Side-chain swaps in a nanobody against RuvA

The target is the Holliday junction branch migration complex subunit RuvA from a Marinimicrobia bacterium.

Target sequence: MIESIKGILNKKDPTLAIIDVGGIRLGVNITLSTYEKLGDIDASIELLTYLNVREDIMELYGFFDSSERYLFKQLTSVNGIGPKSALNILSGTSPNSFKKNIINGDIGSLTSIPGIGTKTAKRIIIELKDKFIDGGETVDLGFQLDSNEKDTIDDVVKVLLSLGYNRNLIDKAVSKIATKEVLKDDLENIIKMTLKKL

Starting nanobody, numbered sequentially rather than by an antibody scheme: QVQLVESGGGLVQAGGSLRLSCTASGYTFRILLMAWYRQAPGKERELVAAINILGGTNYADSVKGRFTISRDNTKNTVSLQMDSLKPEDTAVYYCNALALPKGRRRLYDFWGQGTQVTVSS

The two are predicted to dock like this:
């Protein structure tokens, strides 16, 4: 399981980034949104990842923030939607617009995305609507959160947003420090630890 | 509960300066962030400047280089020095604090009543 990669951006295209990690050059499949947020060639970059492993293929998918990776994972859970199809869907719309369209049952908005027909749009809505109705996505930490832990993360995010940090940086910083043990600490200490990772 | 008391607003000519002050008082709170927001007539409230518990600051692009936020941790006071004021800075300025009450797990959001700043041309 590969959570993220950090390295030097060697090459970028709208669908692919090549990241040099200690002399190993990894091809990372990306969305258009992530491509637009990449820095210049030779800059240091960190992407959240999803490793797809099949019998004879290992493919790495990269995301600028945890919201995008969460949606990718949800889409790939829908029967008939593979990782490359999920990536194409996410490249065709923003995460917030996508969630709203699913919640509202807006087939037309979904079919405007290349690679989504009417039958696929209906399946996506049927399978994902209930997951999105509960007010949206929390940070993906790789473990289940109880209500107190969700509240703690929300308060950390609120402080950092009020300080003017963008959500992507906040999500990355939280992902680096958040464990079951850390989330039980005093809120002030959690905020201090998170600030140090920004 | 935390009370925020703002002072220092008023009328000033363009190019002038004002210093806003906000003091947080109240029962057993730890204040994690203090900030200044502003709201001009017909516009949404916007962040002007913020200061975190480590002393780091952030400013809106429109005020960078002209405004300075500072915090006195011993008095729970935040100040906003506003220099080179423009008519576009005319707004009601609000003090904001994000605080953790003793014995509570959730962050509480506190606002002052606001102070008018008017910059005449």
């Amino acid at each position: 399981m590969i959570e993220s990669i950090k390295g030097i951006l060697n090459k970028k295209d709208p669908t692919l980034a090549i990241i040099d990690v200690g002399g190993i050059r990894l091809g990372v499949n990306i969305t258009l949104s992530t491509y637009e947020k990449l820095g210049d060639i030779d800059a240091s970059i960190e992407l959240l990842t999803y490793l797809n492993v099949r019998e004879d293929i290992m493919e790495l998918y990269g995301f600028f923030d945890s919201s995008e990776r969460y949606l990718f994972k949800q889409l790939t859970s829908v029967n008939g939607i593979g990782p490359k199809s999920a990536l194409n869907i996410l490249s065709g719309t923003s995460p917030n617009s996508f969630k709203k369209n699913i919640i509202n049952g807006d087939i037309g908005s979904l079919t405007s995305i290349p690679g989504i027909g009417t039958k696929t749009a209906k399946r996506i809505i049927i399978e994902l609507k209930d997951k999105f109705i509960d007010g949206g996505e929390t940070v993906d930490l790789g473990f289940q959160l109880d209500s107190n832990e969700k509240d703690t993360i929300d308060d950390v995010v609120k402080v950092l947003l009020s300080l003017g940090y963008n959500r992507n940086l906040i999500d990355k910083a939280v992902s680096k420090i958040a464990t079951k043990e850390v989330l039980k600490d005093d809120l002030e200490n959690i905020i201090k630890m998170t600030l140090k990772k920004l | 509960q935390v009370q925020l008391v703002e002072s220092g607003g008023g009328l000033v000519q363009a190019g002038g300066s004002l210093r806003l002050s906000c003091t947080a008082s109240g029962y057993t709170f730890r204040i994690l962030l203090m900030a200044w927001y502003r709201q001009a007539p017909g516009k949404e409230r916007e962040l002007v400047a913020a200061i975190n518990i480590l002393g780091g600051t952030n400013y809106a692009d429109s005020v960078k280089g002209r405004f300075t936020i500072s915090r006195d941790n011993t008095k729970n006071t935040v100040s906003l020095q506003m220099d080179s004021l423009k008519p576009e800075d005319t707004a009601v300025y609000y003090c904001n604090a994000l605080a953790l009450p003793k014995g509570r797990r959730r962050l509480y959001d506190f606002w002052g009543q606001g102070t008018q700043v008017t910059v005449s041309s």

All structures and binding effects here are model predictions, and experiments might show something different.

What happens with phenylalanine in place of the nanobody's Asn58 and histidine in place of its Leu107? Asn58, in CDR2, rests on target Leu163 and hydrogen-bonds to its backbone. Leu107, in CDR3, lies against target Asp155 and Leu187, with its own backbone bonded to Asp155.

Result: The pair is predicted to destabilize the complex, so the starting nanobody remains the baseline. No reliable binding pose emerges. Phenylalanine cannot make asparagine's hydrogen bond, and histidine brings polarity to a partly greasy site, so either could be responsible.

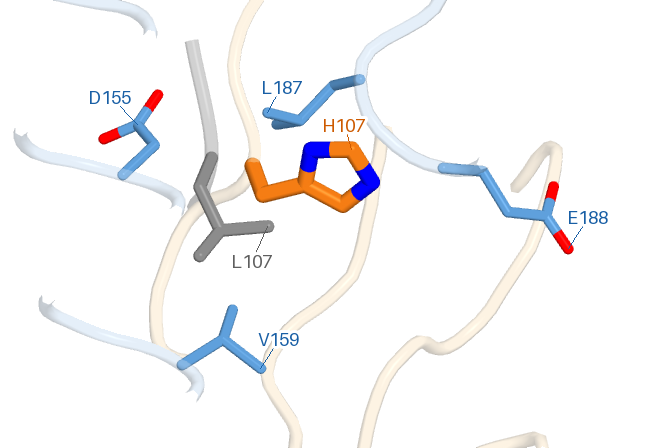
Histidine (orange, like all new side chains) replacing Leu107 (gray, like all old ones), overlaid on the baseline pose near target Asp155, Val159 and Leu187 (blue). Only one of the repeated predictions is pictured each time, with dashes for its possible hydrogen bonds; only those that persist from model to model count as bonds in the text.

How does the nanobody fare with methionine in place of Leu33, a CDR1 residue that sits against target Val159, Ser162 and Leu163?

Result: This swap is predicted to stabilize the complex, and the design becomes the baseline. Met33 keeps the same partners. Nearby, nanobody Leu32 and Ile53 gain contact with target Ile191, and nanobody Leu54 with target Lys196, while nanobody Asn58 stops packing on target Leu163. A flexible, unbranched side chain may let the loops settle more closely onto this hydrophobic surface.

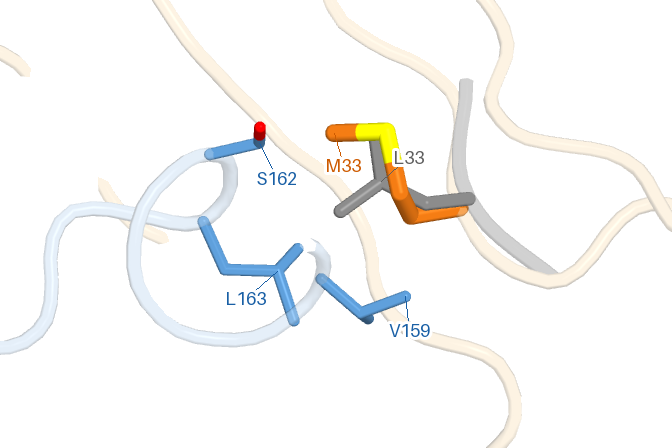
Methionine replacing Leu33 beside target Val159, Ser162 and Leu163.

What about asparagine in place of Gly56, a CDR2 residue with no lasting contact with the target?

Result: A large destabilization is predicted, with no dependable pose, and the baseline stands. The contacts do not explain it. Glycine allows unusual backbone shapes and needs little room, which may matter among the loop's present neighbors.

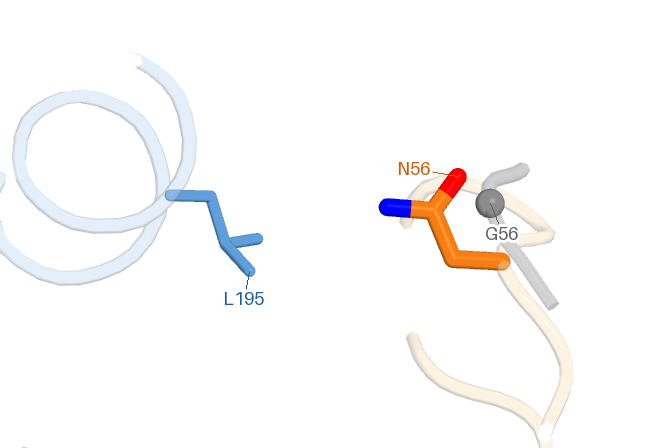
Asparagine replacing Gly56, shown with target Leu195.

What follows from tryptophan in place of Asp109, which lies in CDR3 against target Lys158?

Result: The swap is predicted to destabilize the complex greatly and is dropped. The model cannot place this nanobody with confidence. A bulky, uncharged ring probably suits the positive lysine less well than an acidic side chain does.

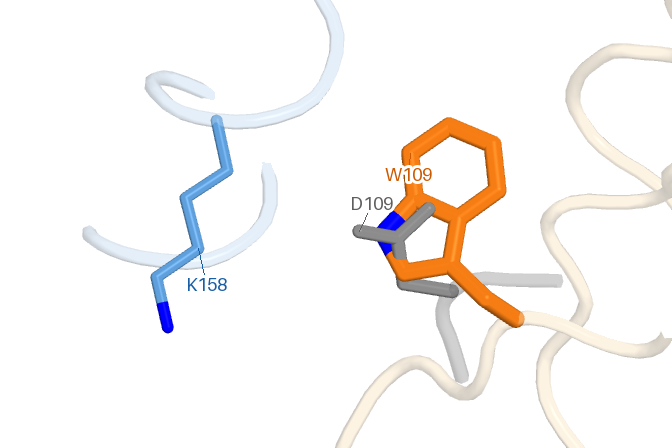
Tryptophan replacing Asp109 next to target Lys158.

What if the nanobody takes leucine in place of Met33, phenylalanine in place of Leu98 and asparagine in place of Leu107? Met33 covers target Val159, Ser162 and Leu163, and Leu98 touches target Lys158 and Val159. Leu107 meets target Asp155, Val159 and Leu187 and keeps its backbone bond.

Result: Together these are predicted to destabilize the complex severely, leaving no trustworthy pose and the baseline unchanged. Returning to Leu33 undoes an earlier gain. Extra bulk at 98 and polarity at 107 could further disturb packing around target Val159, but their shares cannot be separated.

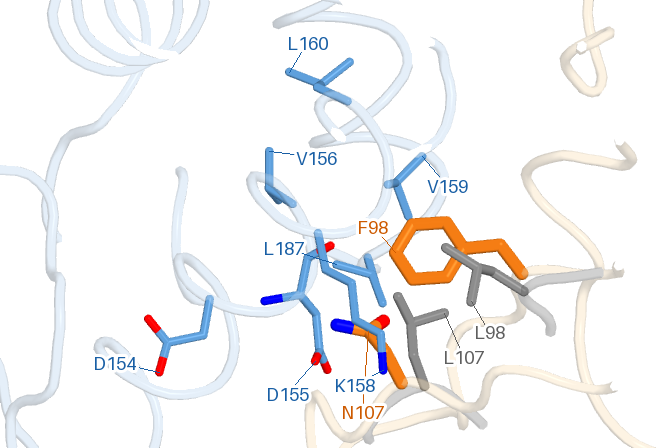
Phenylalanine replacing Leu98 and asparagine replacing Leu107, overlaid on the baseline pose near target Asp155, Lys158, Val159 and Leu187.

How do arginine in place of Asn52, proline in place of Arg105 and isoleucine in place of Leu107 work together? Nanobody Asn52 touches target Leu163 and Leu195, Arg105 hydrogen-bonds to target Asn148, and Leu107 still lies on target Asp155, Val159 and Leu187.

Result: The prediction is a sharply destabilized complex without a settled pose, so none is kept. Arginine puts a charge beside leucines, proline restricts the backbone and removes a hydrogen-bonding side chain, and isoleucine branches closer to the backbone. Any of these might contribute.

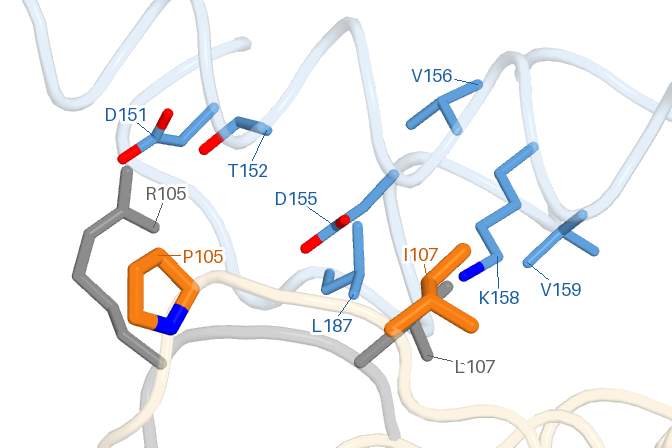
Isoleucine replacing Leu107 and proline replacing Arg105, overlaid on the baseline pose near target Asp151, Asp155, Val159 and Leu187.

What is the effect of asparagine in place of Leu100, a CDR3 residue that only grazes target Leu187?

Result: It is predicted to destabilize the complex, and the baseline keeps leucine. Asn100 also just brushes target Leu187. Nanobody Asn58 gains a bond to the backbone of target Gly164 and nanobody Leu107 reaches target Lys158, but nanobody Arg105 loses its bond to target Asn148. A nonpolar residue at 100 may help support the loop's shape.

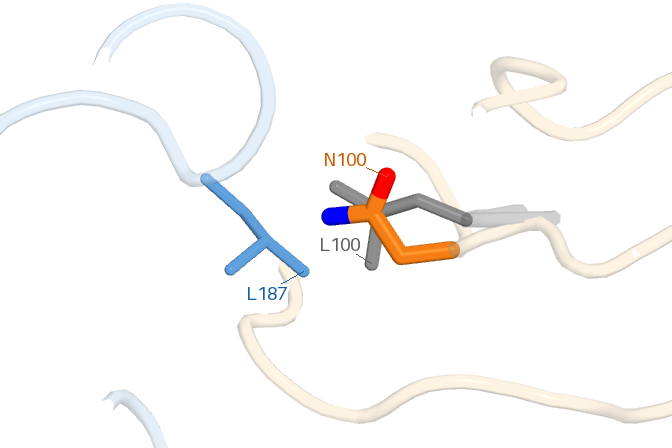
Asparagine replacing Leu100 near target Leu187.

What comes of leucine in place of Ile51, proline in place of Leu54 and tyrosine in place of Arg106? Nanobody Ile51 hardly meets target Leu163, while Leu54 rests on target Lys192, Leu195 and Lys196. Arg106 forms salt bridges with target Asp151 and Asp155.

Result: This design is predicted to destabilize the complex heavily and is set aside, with no convincing pose. Tyrosine cannot supply the positive charge that pairs with the aspartates, and proline may distort CDR2, though no swap is tested separately here.

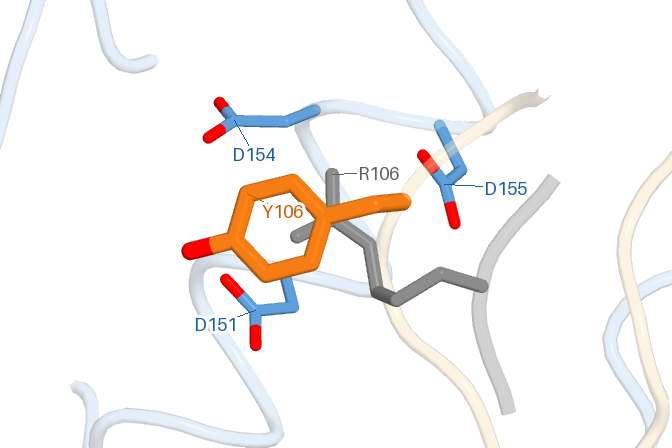
Tyrosine replacing Arg106, overlaid on the baseline pose near target Asp151, Asp154 and Asp155.

What happens with glycine in place of Arg105 and serine in place of Arg106? The first of these CDR3 arginines bonds to target Asn148, and the second pairs with target Asp151 and Asp155.

Result: The model predicts strong destabilization and finds no reliable pose, so the baseline holds. Removing both positive charges probably weakens attraction to this acidic stretch of the target, and glycine may also loosen the loop.

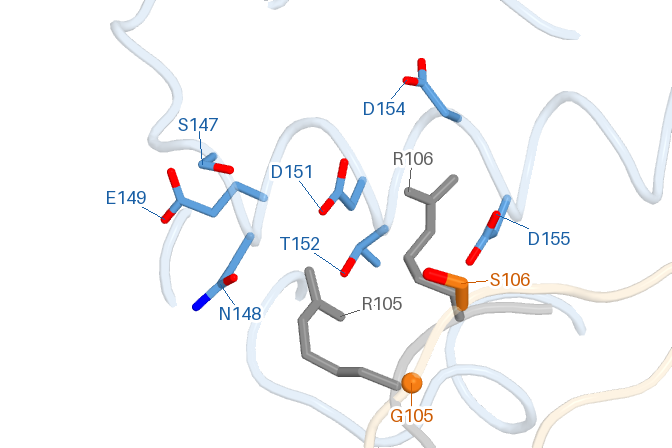
Glycine and serine replacing Arg105 and Arg106, overlaid on the baseline pose near target Asn148, Asp151 and Asp155.

How does the nanobody respond to leucine in place of Asn52, asparagine in place of Gly56 and glutamate in place of Asp109? Asn52 touches target Leu163 and Leu195, Gly56 has no regular partner, and Asp109 lies against target Lys158.

Result: The combination is predicted to stabilize the complex greatly, and all three swaps enter the baseline. Leu52 and Asn56 both pack on target Leu163, and Glu109 forms a salt bridge with target Lys158. Nanobody Asn58 returns to target Leu163 and bonds to the backbone of target Ser162, while nanobody Leu54 reaches target Glu188. Nanobody Ala50 and Leu32 give up some packing.

Leucine plausibly suits the hydrophobic patch, and glutamate's extra length may help it reach the lysine, but no single swap can take the credit. Asn56 was strongly unfavorable alone, so its effect appears to depend on the accompanying swaps.

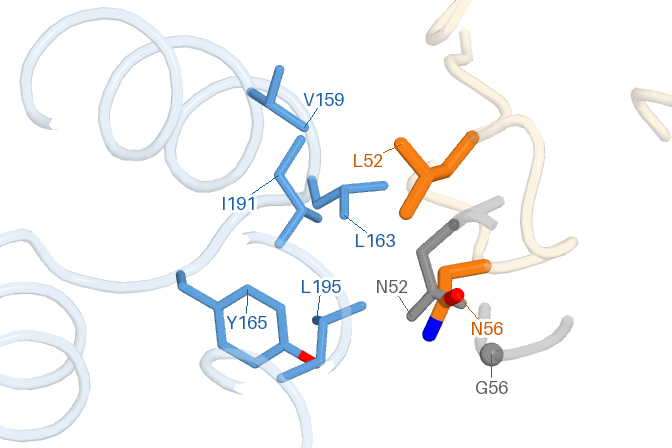
Leucine replacing Asn52 and asparagine replacing Gly56 near target Val159, Leu163 and Leu195.

What about serine in place of Arg30 with alanine in place of Leu107? Arg30, in CDR1, makes salt bridges to target Asp186 and Glu188. Leu107 packs on target Asp155 and Leu187, with its backbone bonded to Asp155.

Result: These swaps are predicted to destabilize the complex substantially and are not kept. The pose becomes uncertain. Alanine could still make the backbone bond, so lost side-chain packing, the lost charge at 30, or both are likelier causes.

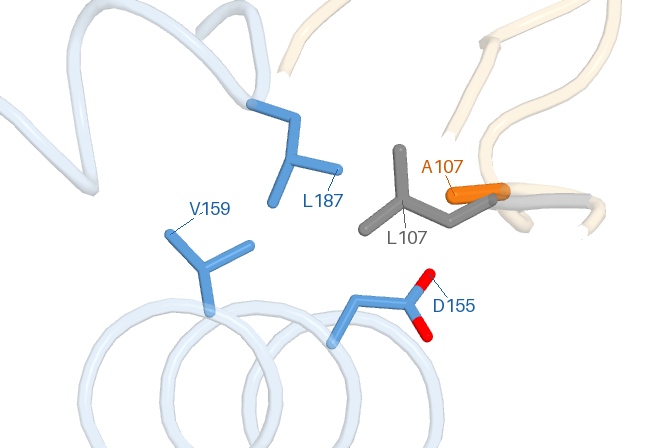
Alanine replacing Leu107 near target Asp155, Val159 and Leu187.

What does lysine in place of Arg105 do? In the current baseline, this arginine rests on target Lys184 and hydrogen-bonds to the backbone of target Leu183, Lys184 and Asp185.

Result: Destabilization is predicted, so arginine stays. Lys105 loses those bonds and only skims target Asp155. Nanobody Leu98 gains contact with target Val159 as nanobody Met33 loses it, and nanobody Asn58 loses its bond to target Ser162. Charge alone seems insufficient, since arginine's broad tip can bond to several backbone oxygens at once.

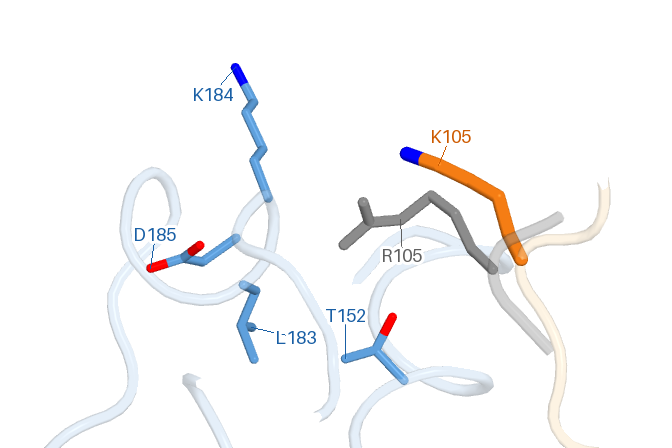
Lysine replacing Arg105, shown with target Thr152, Leu183, Lys184 and Asp185.

And what of leucine in place of Arg106, which packs on target Asp151 and forms salt bridges with it and Asp155?

Result: This lone swap is predicted to destabilize the complex greatly, and the baseline is retained. Leu106 still touches target Asp151, but the salt bridges are gone. With no other contact changes noted, charge pairing is very likely what this position contributes.

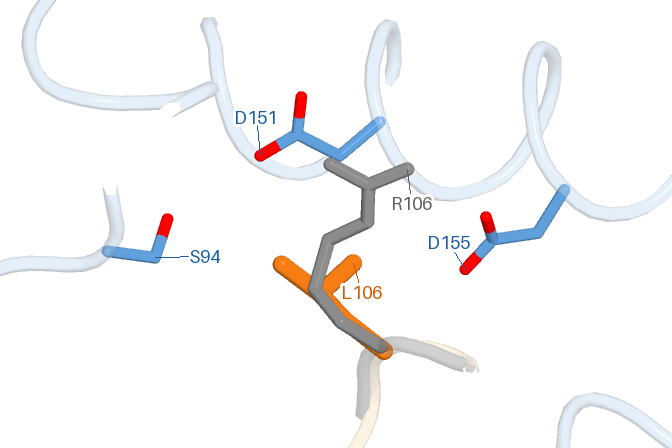
Leucine replacing Arg106 near target Asp151 and Asp155, with the baseline nanobody overlaid on the new pose.

How do glutamate in place of Asn58 and serine in place of Arg106 fare? Nanobody Asn58 lies on target Leu163 and bonds to the backbone of target Ser162, while Arg106 pairs with target Asp151 and Asp155.

Result: A much destabilized complex is predicted, with no credible pose, and neither swap carries forward. Losing Arg106 may be enough, given the previous design. Glutamate also cannot donate a hydrogen bond to a backbone oxygen, though its own cost is unknown.

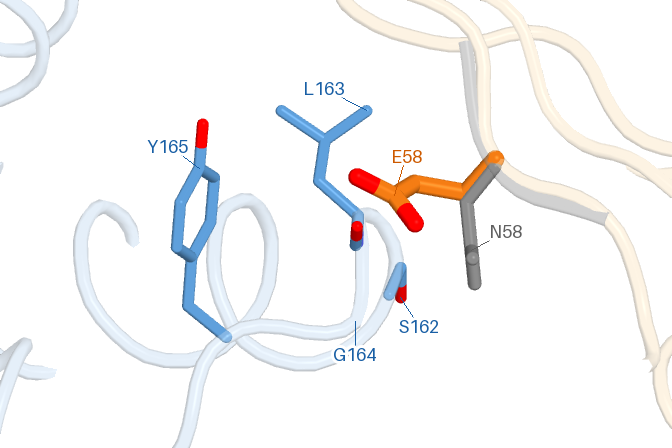
Glutamate replacing Asn58, overlaid on the baseline pose near target Ser162, Leu163 and Gly164.

What happens with tryptophan in place of Ile53 and valine in place of Leu100? Ile53, in CDR2, touches target Glu188, and Leu100 lightly brushes target Asp186 and Leu187.

Result: The pair is predicted to stabilize the complex and joins the baseline. Trp53 spreads across target Glu188, Ile191 and Lys192, while Val100 remains at the fringe of target Leu187. Nanobody Arg30 and Leu32 gain packing on target Glu188, and nanobody Leu54 loses it. The broad ring may cover the helix more fully, although valine's part is not isolated.

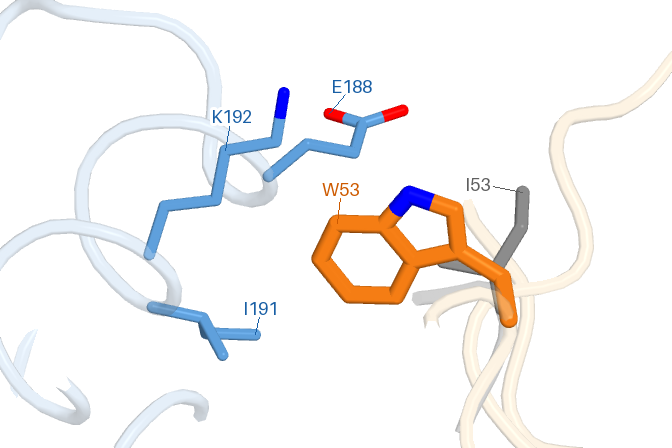
Tryptophan replacing Ile53 against target Glu188, Ile191 and Lys192.

This is the best design overall, carrying Met33, Leu52, Trp53, Asn56, Val100 and Glu109. It is predicted to form a far more stable complex than the starting nanobody, with moderate confidence in the modelled interface.

Final sequence: QVQLVESGGGLVQAGGSLRLSCTASGYTFRILMMAWYRQAPGKERELVAAILWLGNTNYADSVKGRFTISRDNTKNTVSLQMDSLKPEDTAVYYCNALAVPKGRRRLYEFWGQGTQVTVSS

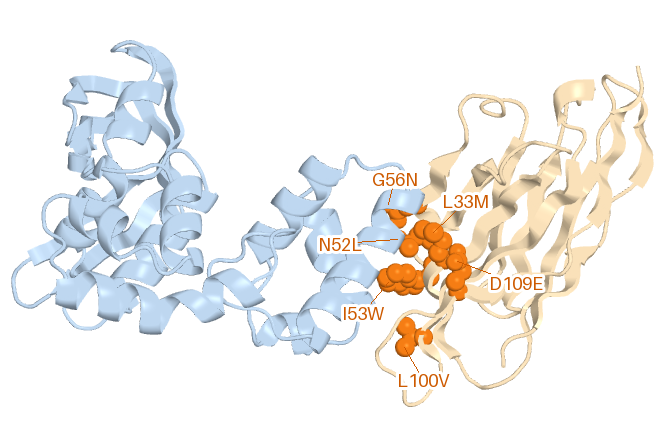
The whole final complex, with the target pale blue, the nanobody pale orange and side chains that differ from the start as orange spheres.

For this target, the predictions favor close packing on its helices, flanked by matched charges. Nanobody Met33 and Leu52 cover the patch around target Leu163, joined by Asn56 and the hydrogen-bonding Asn58. Nanobody Trp53, Leu32 and Leu54 cover the stretch from target Leu187 to Lys192. Leucine is retained at 107, where every replacement fared worse, though always alongside other swaps.

Among the nanobody's charges, the clearest preferences are arginine at 106 for target Asp151 and Asp155, and arginine over lysine at 105 for the target backbone around Lys184. The best design also pairs nanobody Arg30 with target Glu188 and nanobody Glu109 with target Lys158. The predictions argue against removing the charge at 106, putting a bulky ring at 109, placing polar asparagine at 100, or introducing Asn56 without its companion swaps.